Tuning a nanobody against a NifU family FeS assembly protein

The nanobody covered a patch of the SUF system FeS assembly protein, NifU family, where a cysteine-bearing loop lies beside the start of a helix. This surface mixes nonpolar side chains with charged ones.

Target sequence: MDMYQENILDHYKHPRNKGKIEGADFQHREPNPLCGDVVEIYVKMADGKVVDLKWEGSGCAISQASASILYENLLGKTEDELNVLNVEKVLELLQTEVNPARMKCATLGLVALQKALQGQK

Starting nanobody: EVQLVESGGGLVQPGGSLTLSCAASGFSISNFNLAWYRQAPGKKRELVAGIDYEGEPLYMDSVKGRFTISRDNAKNSVYLQMNSLRAEDTAVYYCAAGRQRDGEPEDYWGQGTLVTVSS

Backbone model:
Amino acid sequence: MDMYQENILDHYKHPRNKGKIEGADFQHREPNPLCGDVVEIYVKMADGKVVDLKWEGSGCAISQASASILYENLLGKTEDELNVLNVEKVLELLQTEVNPARMKCATLGLVALQKALQGQK
Amino acid sequence: EVQLVESGGGLVQPGGSLTLSCAASGFSISNFNLAWYRQAPGKKRELVAGIDYEGEPLYMDSVKGRFTISRDNAKNSVYLQMNSLRAEDTAVYYCAAGRQRDGEPEDYWGQGTLVTVSS
Repeated sequence: MDMYQENILDHYKHPRNKGKIEGADFQHREPNPLCGDVVEIYVKMADGKVVDLKWEGSGCAISQASASILYENLLGKTEDELNVLNVEKVLELLQTEVNPARMKCATLGLVALQKALQGQK
Repeated sequence: EVQLVESGGGLVQPGGSLTLSCAASGFSISNFNLAWYRQAPGKKRELVAGIDYEGEPLYMDSVKGRFTISRDNAKNSVYLQMNSLRAEDTAVYYCAAGRQRDGEPEDYWGQGTLVTVSS
């Protein structure tokens, strides 16, 4: 089934929340060195919740669309809610099978978020 | 010649255990992500577990705590330890390896090994 291509293409061509945040509370740039993809996430927190989220990136459609899909659902979330996000949730949001070659690409946005939360305390 | 050959499938009672092995030949798995997929009759093939080239595993919720993926680069092999098996784990299990090479996806698939969980 090619349903993921329509959703993937939409988020690739029309990424949500793309941009940067000056003075973000959490920030991390995560490259995928084997294929050259990159995602950089910026998160601003207030009262224990995400109040602003932006990201920049380049790379294949799956890496960029998965970041767009994942990140658009995070406004208003608490840090605890962010910390329970996992690979299965990302794959559910993509609504498609991800081949082994694209597994790293598909999870790049999740890894960027996880490392941002771990490294900016 | 590139091959992935699964072994270790069979018939097992609910609550039992099996270890699946996948031996690669014709290439080194060192720079590949590895995964096990399964396909039950009449269902779409689904990811079960993966392990990236750095050794970081991932699991679908349906198998977390019961299945363990591992890789042994020296033996050019990937394994799936399956414990506490249930009838819904019945499927053909496929080993797969993939990487991107110069921007091109490169994926290899095994032929599958049948696991039947039945009383």

All structures and binding changes were computed predictions, not laboratory measurements. Residues are numbered sequentially along each chain, not by an antibody scheme.

1. The first variant combined R99L, Q100Y and D107N in CDR3. Originally, Arg99 grazed target Ala101, Gln100 lay against target Cys35, and Asp107 hydrogen-bonded to the Ala101 backbone. The modeled complex suggested tighter binding, and this became the running best. Leu99 brushed target Leu34 and Ala101, Tyr100 met Cys35 and Arg102, and Asn107 kept the hydrogen bond while adding target Asn99. The aromatic ring may have improved packing, but the contributions could not be separated here.

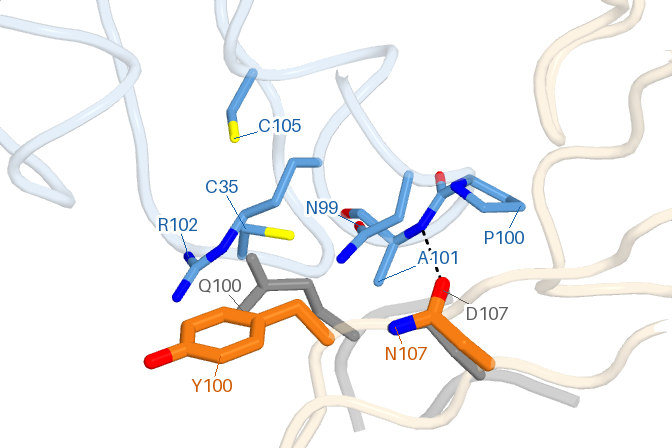
Q100Y and D107N near target Cys35, Ala101 and Arg102, with old side chains gray, new ones orange and target residues blue. Dashes in these pictures mark polar contacts in a single prediction; only those that persist from model to model count as bonds in the text.

2. E54W replaced a CDR2 glutamate that formed a salt bridge with target Lys104. The variant looked like a far worse predicted binder than the running best. It could not be placed reliably on the target, plausibly because a bulky neutral ring could not replace the charge pair.

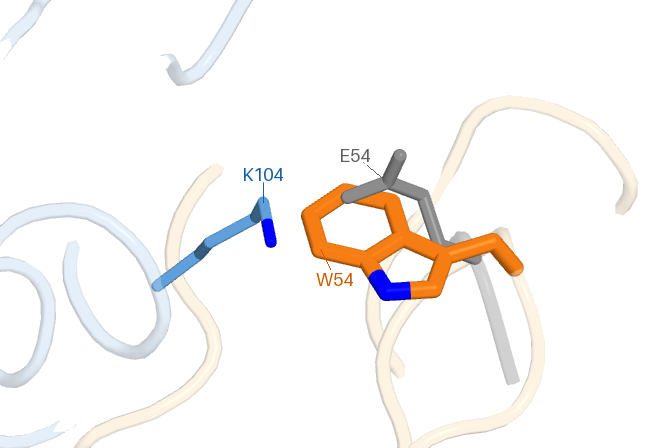
E54W near target Lys104, overlaid on the earlier pose.

3. Y53W changed a CDR2 tyrosine that hydrogen-bonded to target Asn32 and rested on Leu34 and Lys104. Introduced into the running best, it produced a large loss in predicted binding. No dependable arrangement emerged. Tryptophan is larger and lacks the hydroxyl, so it probably fitted this site poorly.

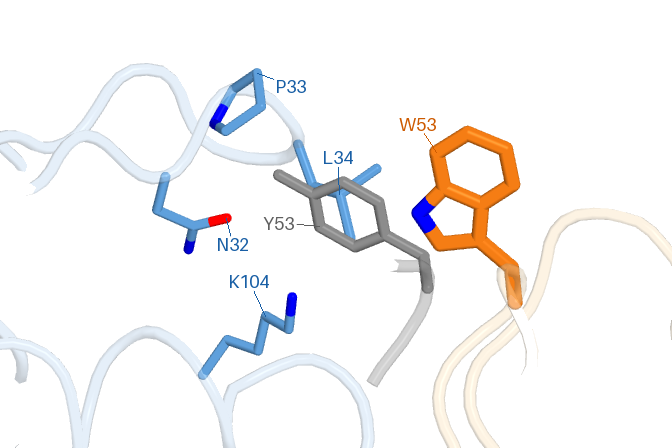
Y53W beside target Asn32, Leu34 and Lys104.

4. E56L altered a CDR2 glutamate with no lasting target contact. The prediction was favorable, and the mutation joined the running best. Leu56 settled against target Val111, apparently turning an idle position into a hydrophobic contact.

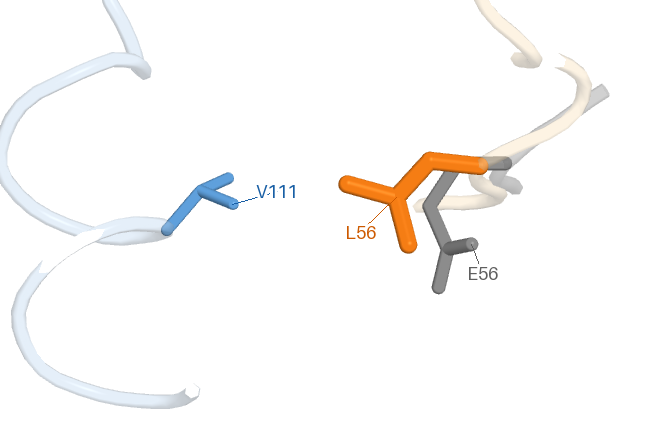
E56L beside target Val111.

5. G98S added a side chain where a CDR3 glycine skimmed target Pro100 and Ala101. With this mutation, affinity was expected to fall far below that of the running best. The binding geometry became uncertain, perhaps because the loop needed glycine's small size or backbone freedom.

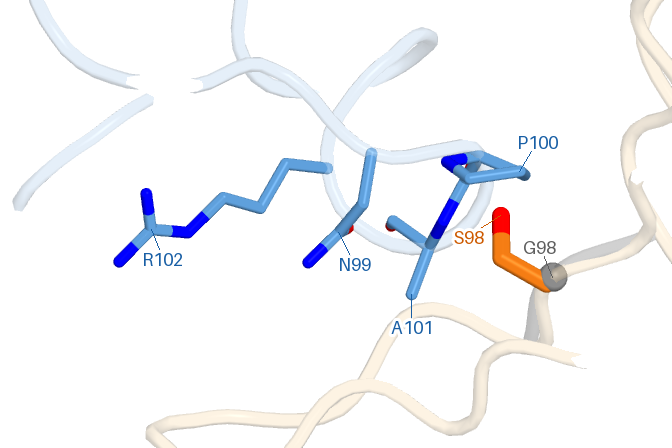
G98S near target Pro100 and Ala101, overlaid on the earlier pose.

6. Y53M removed the CDR2 tyrosine that hydrogen-bonded to target Asn32 and the Leu34 backbone while leaning on Leu34 and Lys104. Relative to the running best, predicted binding deteriorated sharply, leaving no trustworthy pose. Together with Y53W, this suggested that the site required tyrosine's particular shape and hydrogen bonding.

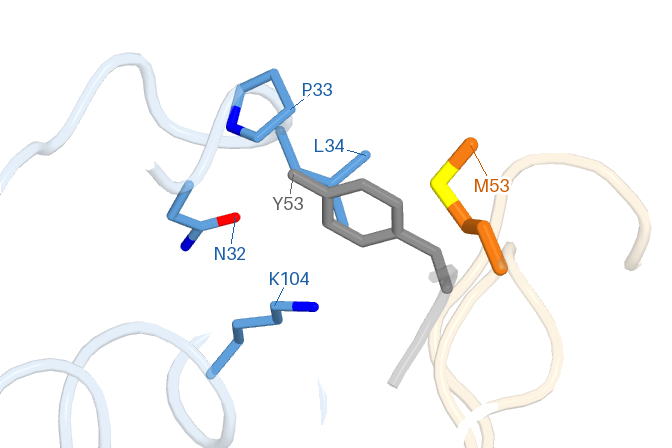
Y53M beside target Asn32, Leu34 and Lys104.

7. L99R restored the original CDR3 arginine where leucine lightly touched target Leu34 and Ala101. The modeled complex suggested looser binding than for the running best. Arg99 grazed only Ala101. Leucine probably suited these nonpolar neighbors better, although such faint contacts explained little.

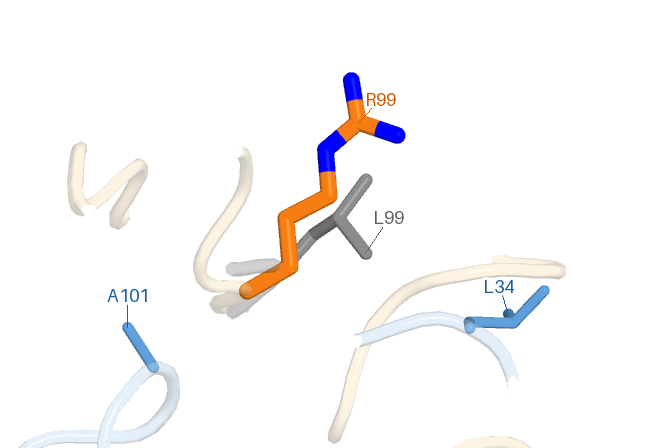
L99R beside target Leu34 and Ala101.

8. I51M in CDR2 came with Y100K and R101V in CDR3. Ile51 had brushed target Met103, Tyr100 had rested on target Cys35 and Ala101, and Arg101 had grazed target Leu34. The variant looked like a much worse predicted binder than the running best and had no reliable placement. Putting lysine near target Arg102 may have hurt, but no single mutation could be blamed.

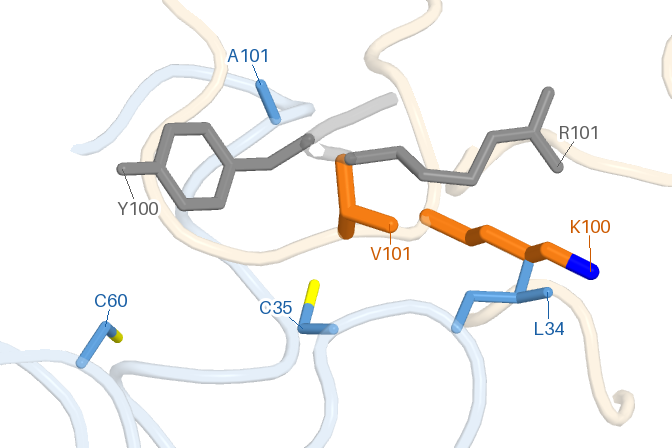
Y100K and R101V near target Leu34, Cys35 and Ala101, overlaid on the earlier pose.

9. N107E changed the CDR3 asparagine that touched target Asn99 and hydrogen-bonded to the Ala101 backbone. Introduced into the running best, it produced essentially no change in predicted binding and was not kept. Glu107 lay against target Asn99 and Pro100, so added packing may have offset the lost hydrogen bond.

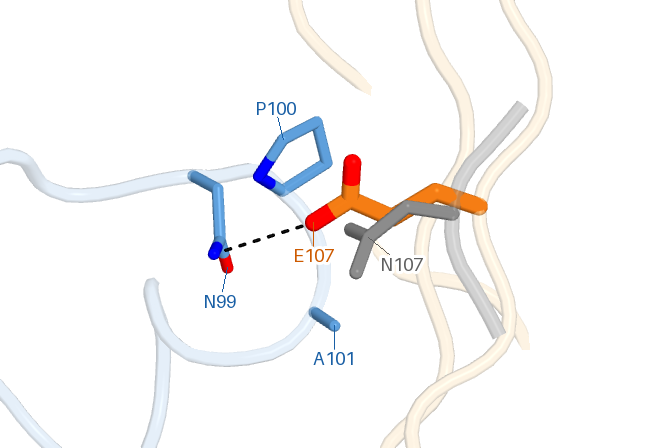
N107E beside target Asn99, Pro100 and Ala101.

10. L58M exchanged a CDR2 leucine seated on target Val87 and Met103. The computed effect on binding was favorable, giving a new running best. Met58 kept both contacts and added target Thr107, probably because its longer, flexible chain reached farther across the patch.

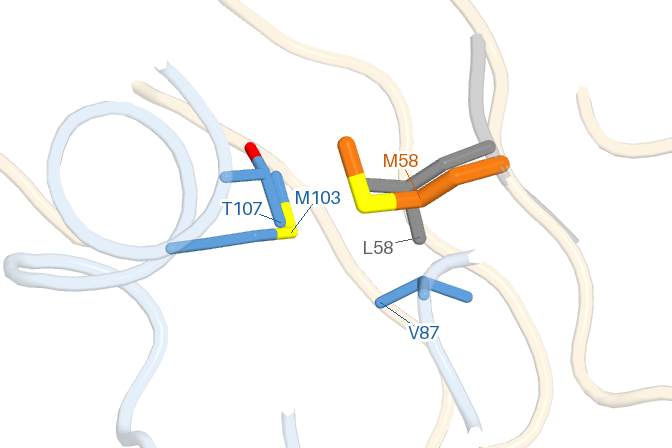
L58M beside target Val87, Met103 and Thr107.

11. A97M enlarged a CDR3 alanine that only just reached target Pro100. Affinity was expected to fall steeply from that of the running best. The complex could not be modeled with confidence, and methionine may have crowded the base of the loop.

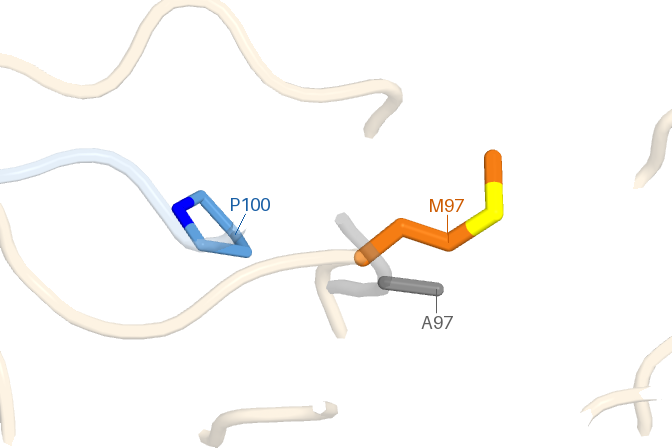
A97M near target Pro100, overlaid on the earlier pose.

12. S28T in CDR1 accompanied the reversions M58L and L99R. Ser28 had no stable contact, Met58 met target Val87, Met103 and Thr107, and Leu99 skimmed target Leu34 and Ala101. Relative to the running best, predicted binding deteriorated. Thr28 remained unengaged, and the Thr107 and Leu34 contacts of the reverted positions vanished, although binder Tyr100 gained a hydrogen bond to target Arg102. Given the earlier single mutations, the reversions were the likely cause.

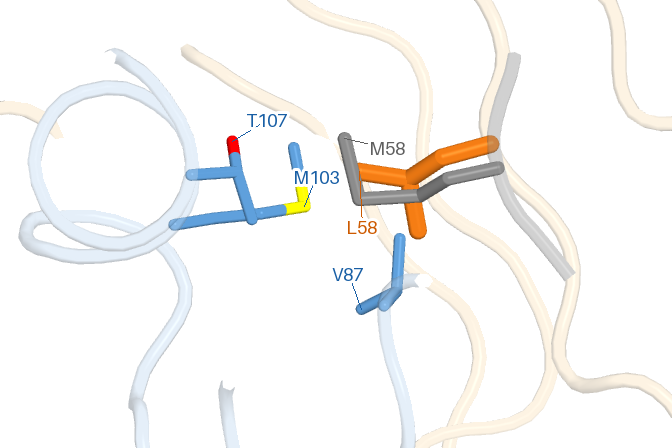
M58L beside target Val87, Met103 and Thr107.

13. Y59D replaced a CDR2 tyrosine in marginal contact with target Val87. The modeled complex suggested much looser binding than for the running best. Asp59 found no steady partner, and binder Met60 traded target Leu91 for Val87. These small shifts did not explain so large a loss; the tyrosine may have supported the nanobody's own fold.

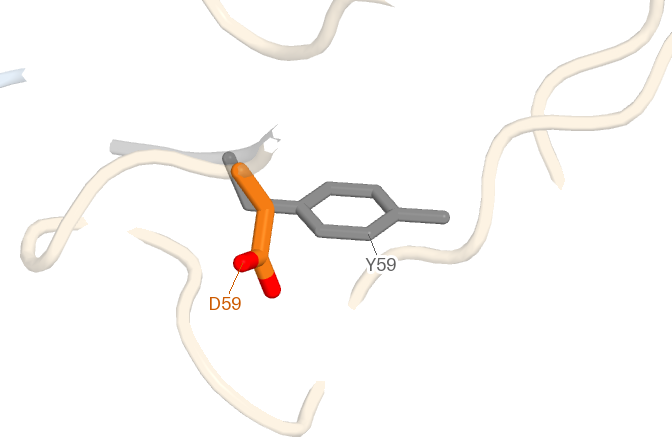
Y59D, with no target residue near enough to draw.

14. G98L placed leucine where the CDR3 glycine grazed target Pro100 and Ala101. The variant looked like a far poorer predicted binder than the running best, with no credible pose. Polar serine and nonpolar leucine had fared alike, pointing to limited space or backbone geometry as the cause.

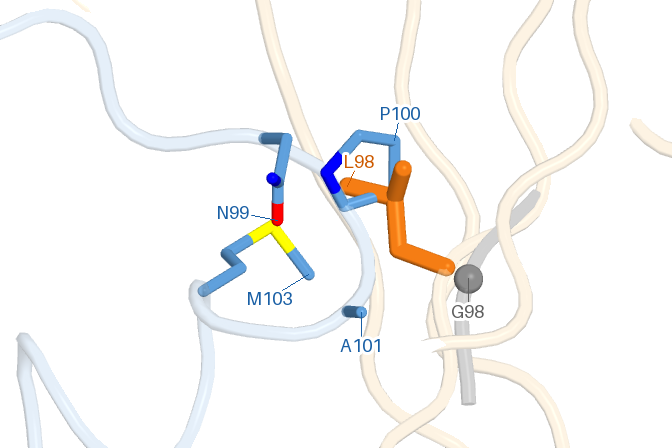
G98L near target Pro100, Ala101 and Met103, overlaid on the earlier pose.

15. P105D replaced a CDR3 proline that scarcely met target Ala101. Introduced into the running best, it produced a gain in predicted binding and was carried forward. Asp105 formed a salt bridge with target Arg102, hydrogen-bonded to Asn99 and pressed against Ala101 and Arg102, while binder Tyr100 reached target Cys105. Charge pairing probably contributed to the gain.

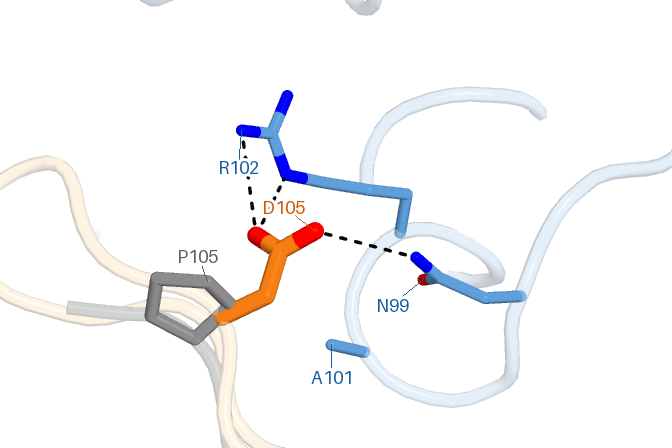
P105D beside target Asn99, Ala101 and Arg102.

16. N107L removed the CDR3 amide that contacted target Asn99 and hydrogen-bonded to the Ala101 backbone. The prediction showed no appreciable effect, so the running best stood. Leu107 lay along target Asn99, Pro100 and Ala101, while binder Tyr100 lost touch with target Cys105. As with glutamate, packing seemed able to replace the hydrogen bond.

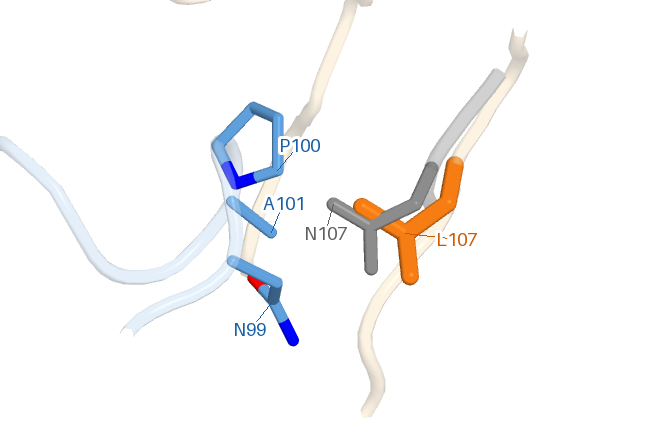
N107L beside target Asn99, Pro100 and Ala101.

17. Y100F, D105N and N107P arrived together in CDR3. Tyr100 had touched target Cys35, Cys60, Ala101, Arg102 and Cys105; Asp105 had bonded to target Arg102 and Asn99, and Asn107 to the Ala101 backbone. Affinity was expected to drop far below that of the running best, and the pose was uncertain. The missing hydroxyl, the lost charge or proline's backbone constraint could each have been responsible.

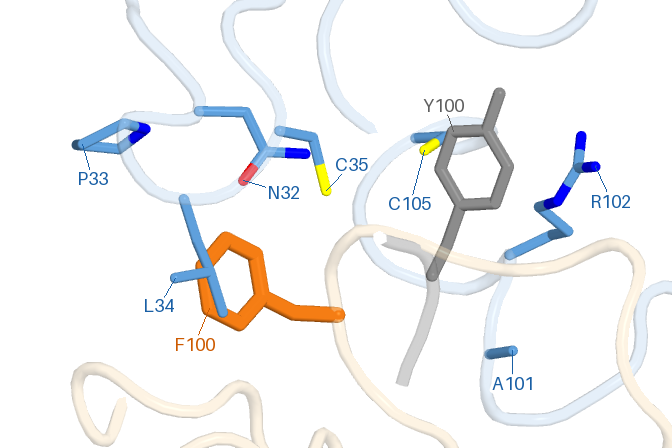
Y100F near target Cys35, Arg102 and Cys105, overlaid on the earlier pose.

The best design overall was variant 15, which carried E56L, L58M, R99L, Q100Y, P105D and D107N. It was predicted to bind far better than the starting nanobody, with a confidently modeled interface.

Final sequence: EVQLVESGGGLVQPGGSLTLSCAASGFSISNFNLAWYRQAPGKKRELVAGIDYEGLPMYMDSVKGRFTISRDNAKNSVYLQMNSLRAEDTAVYYCAAGLYRDGEDENYWGQGTLVTVSS

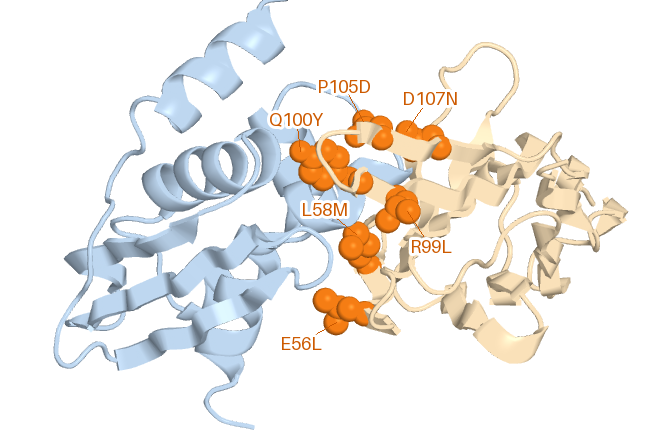
The final complex, with the target pale blue, the binder pale orange and side chains that differ from the start as orange spheres.

In CDR2, the predictions favored tyrosine at binder position 53 against target Asn32 and Leu34, and an acidic residue at 54, which joined binder Asp52 in pairing with target Lys104. They also favored nonpolar side chains nearby: leucine at 56 for target Val111, and methionine at 58 for target Val87, Met103 and Thr107.

In CDR3, they favored leucine over arginine at 99 and aspartate at 105, facing target Arg102. Binder Tyr100 covered the target's cysteines, though it was never tested alone, and position 107 accepted asparagine, glutamate or leucine. Binder Asn33, Tyr37, Ala96 and Trp109 surrounded target Pro100 but were never varied. The predictions argued against enlarging binder Ala97 or Gly98, replacing Tyr53, trading Glu54 for a bulky neutral residue, or putting aspartate in place of Tyr59.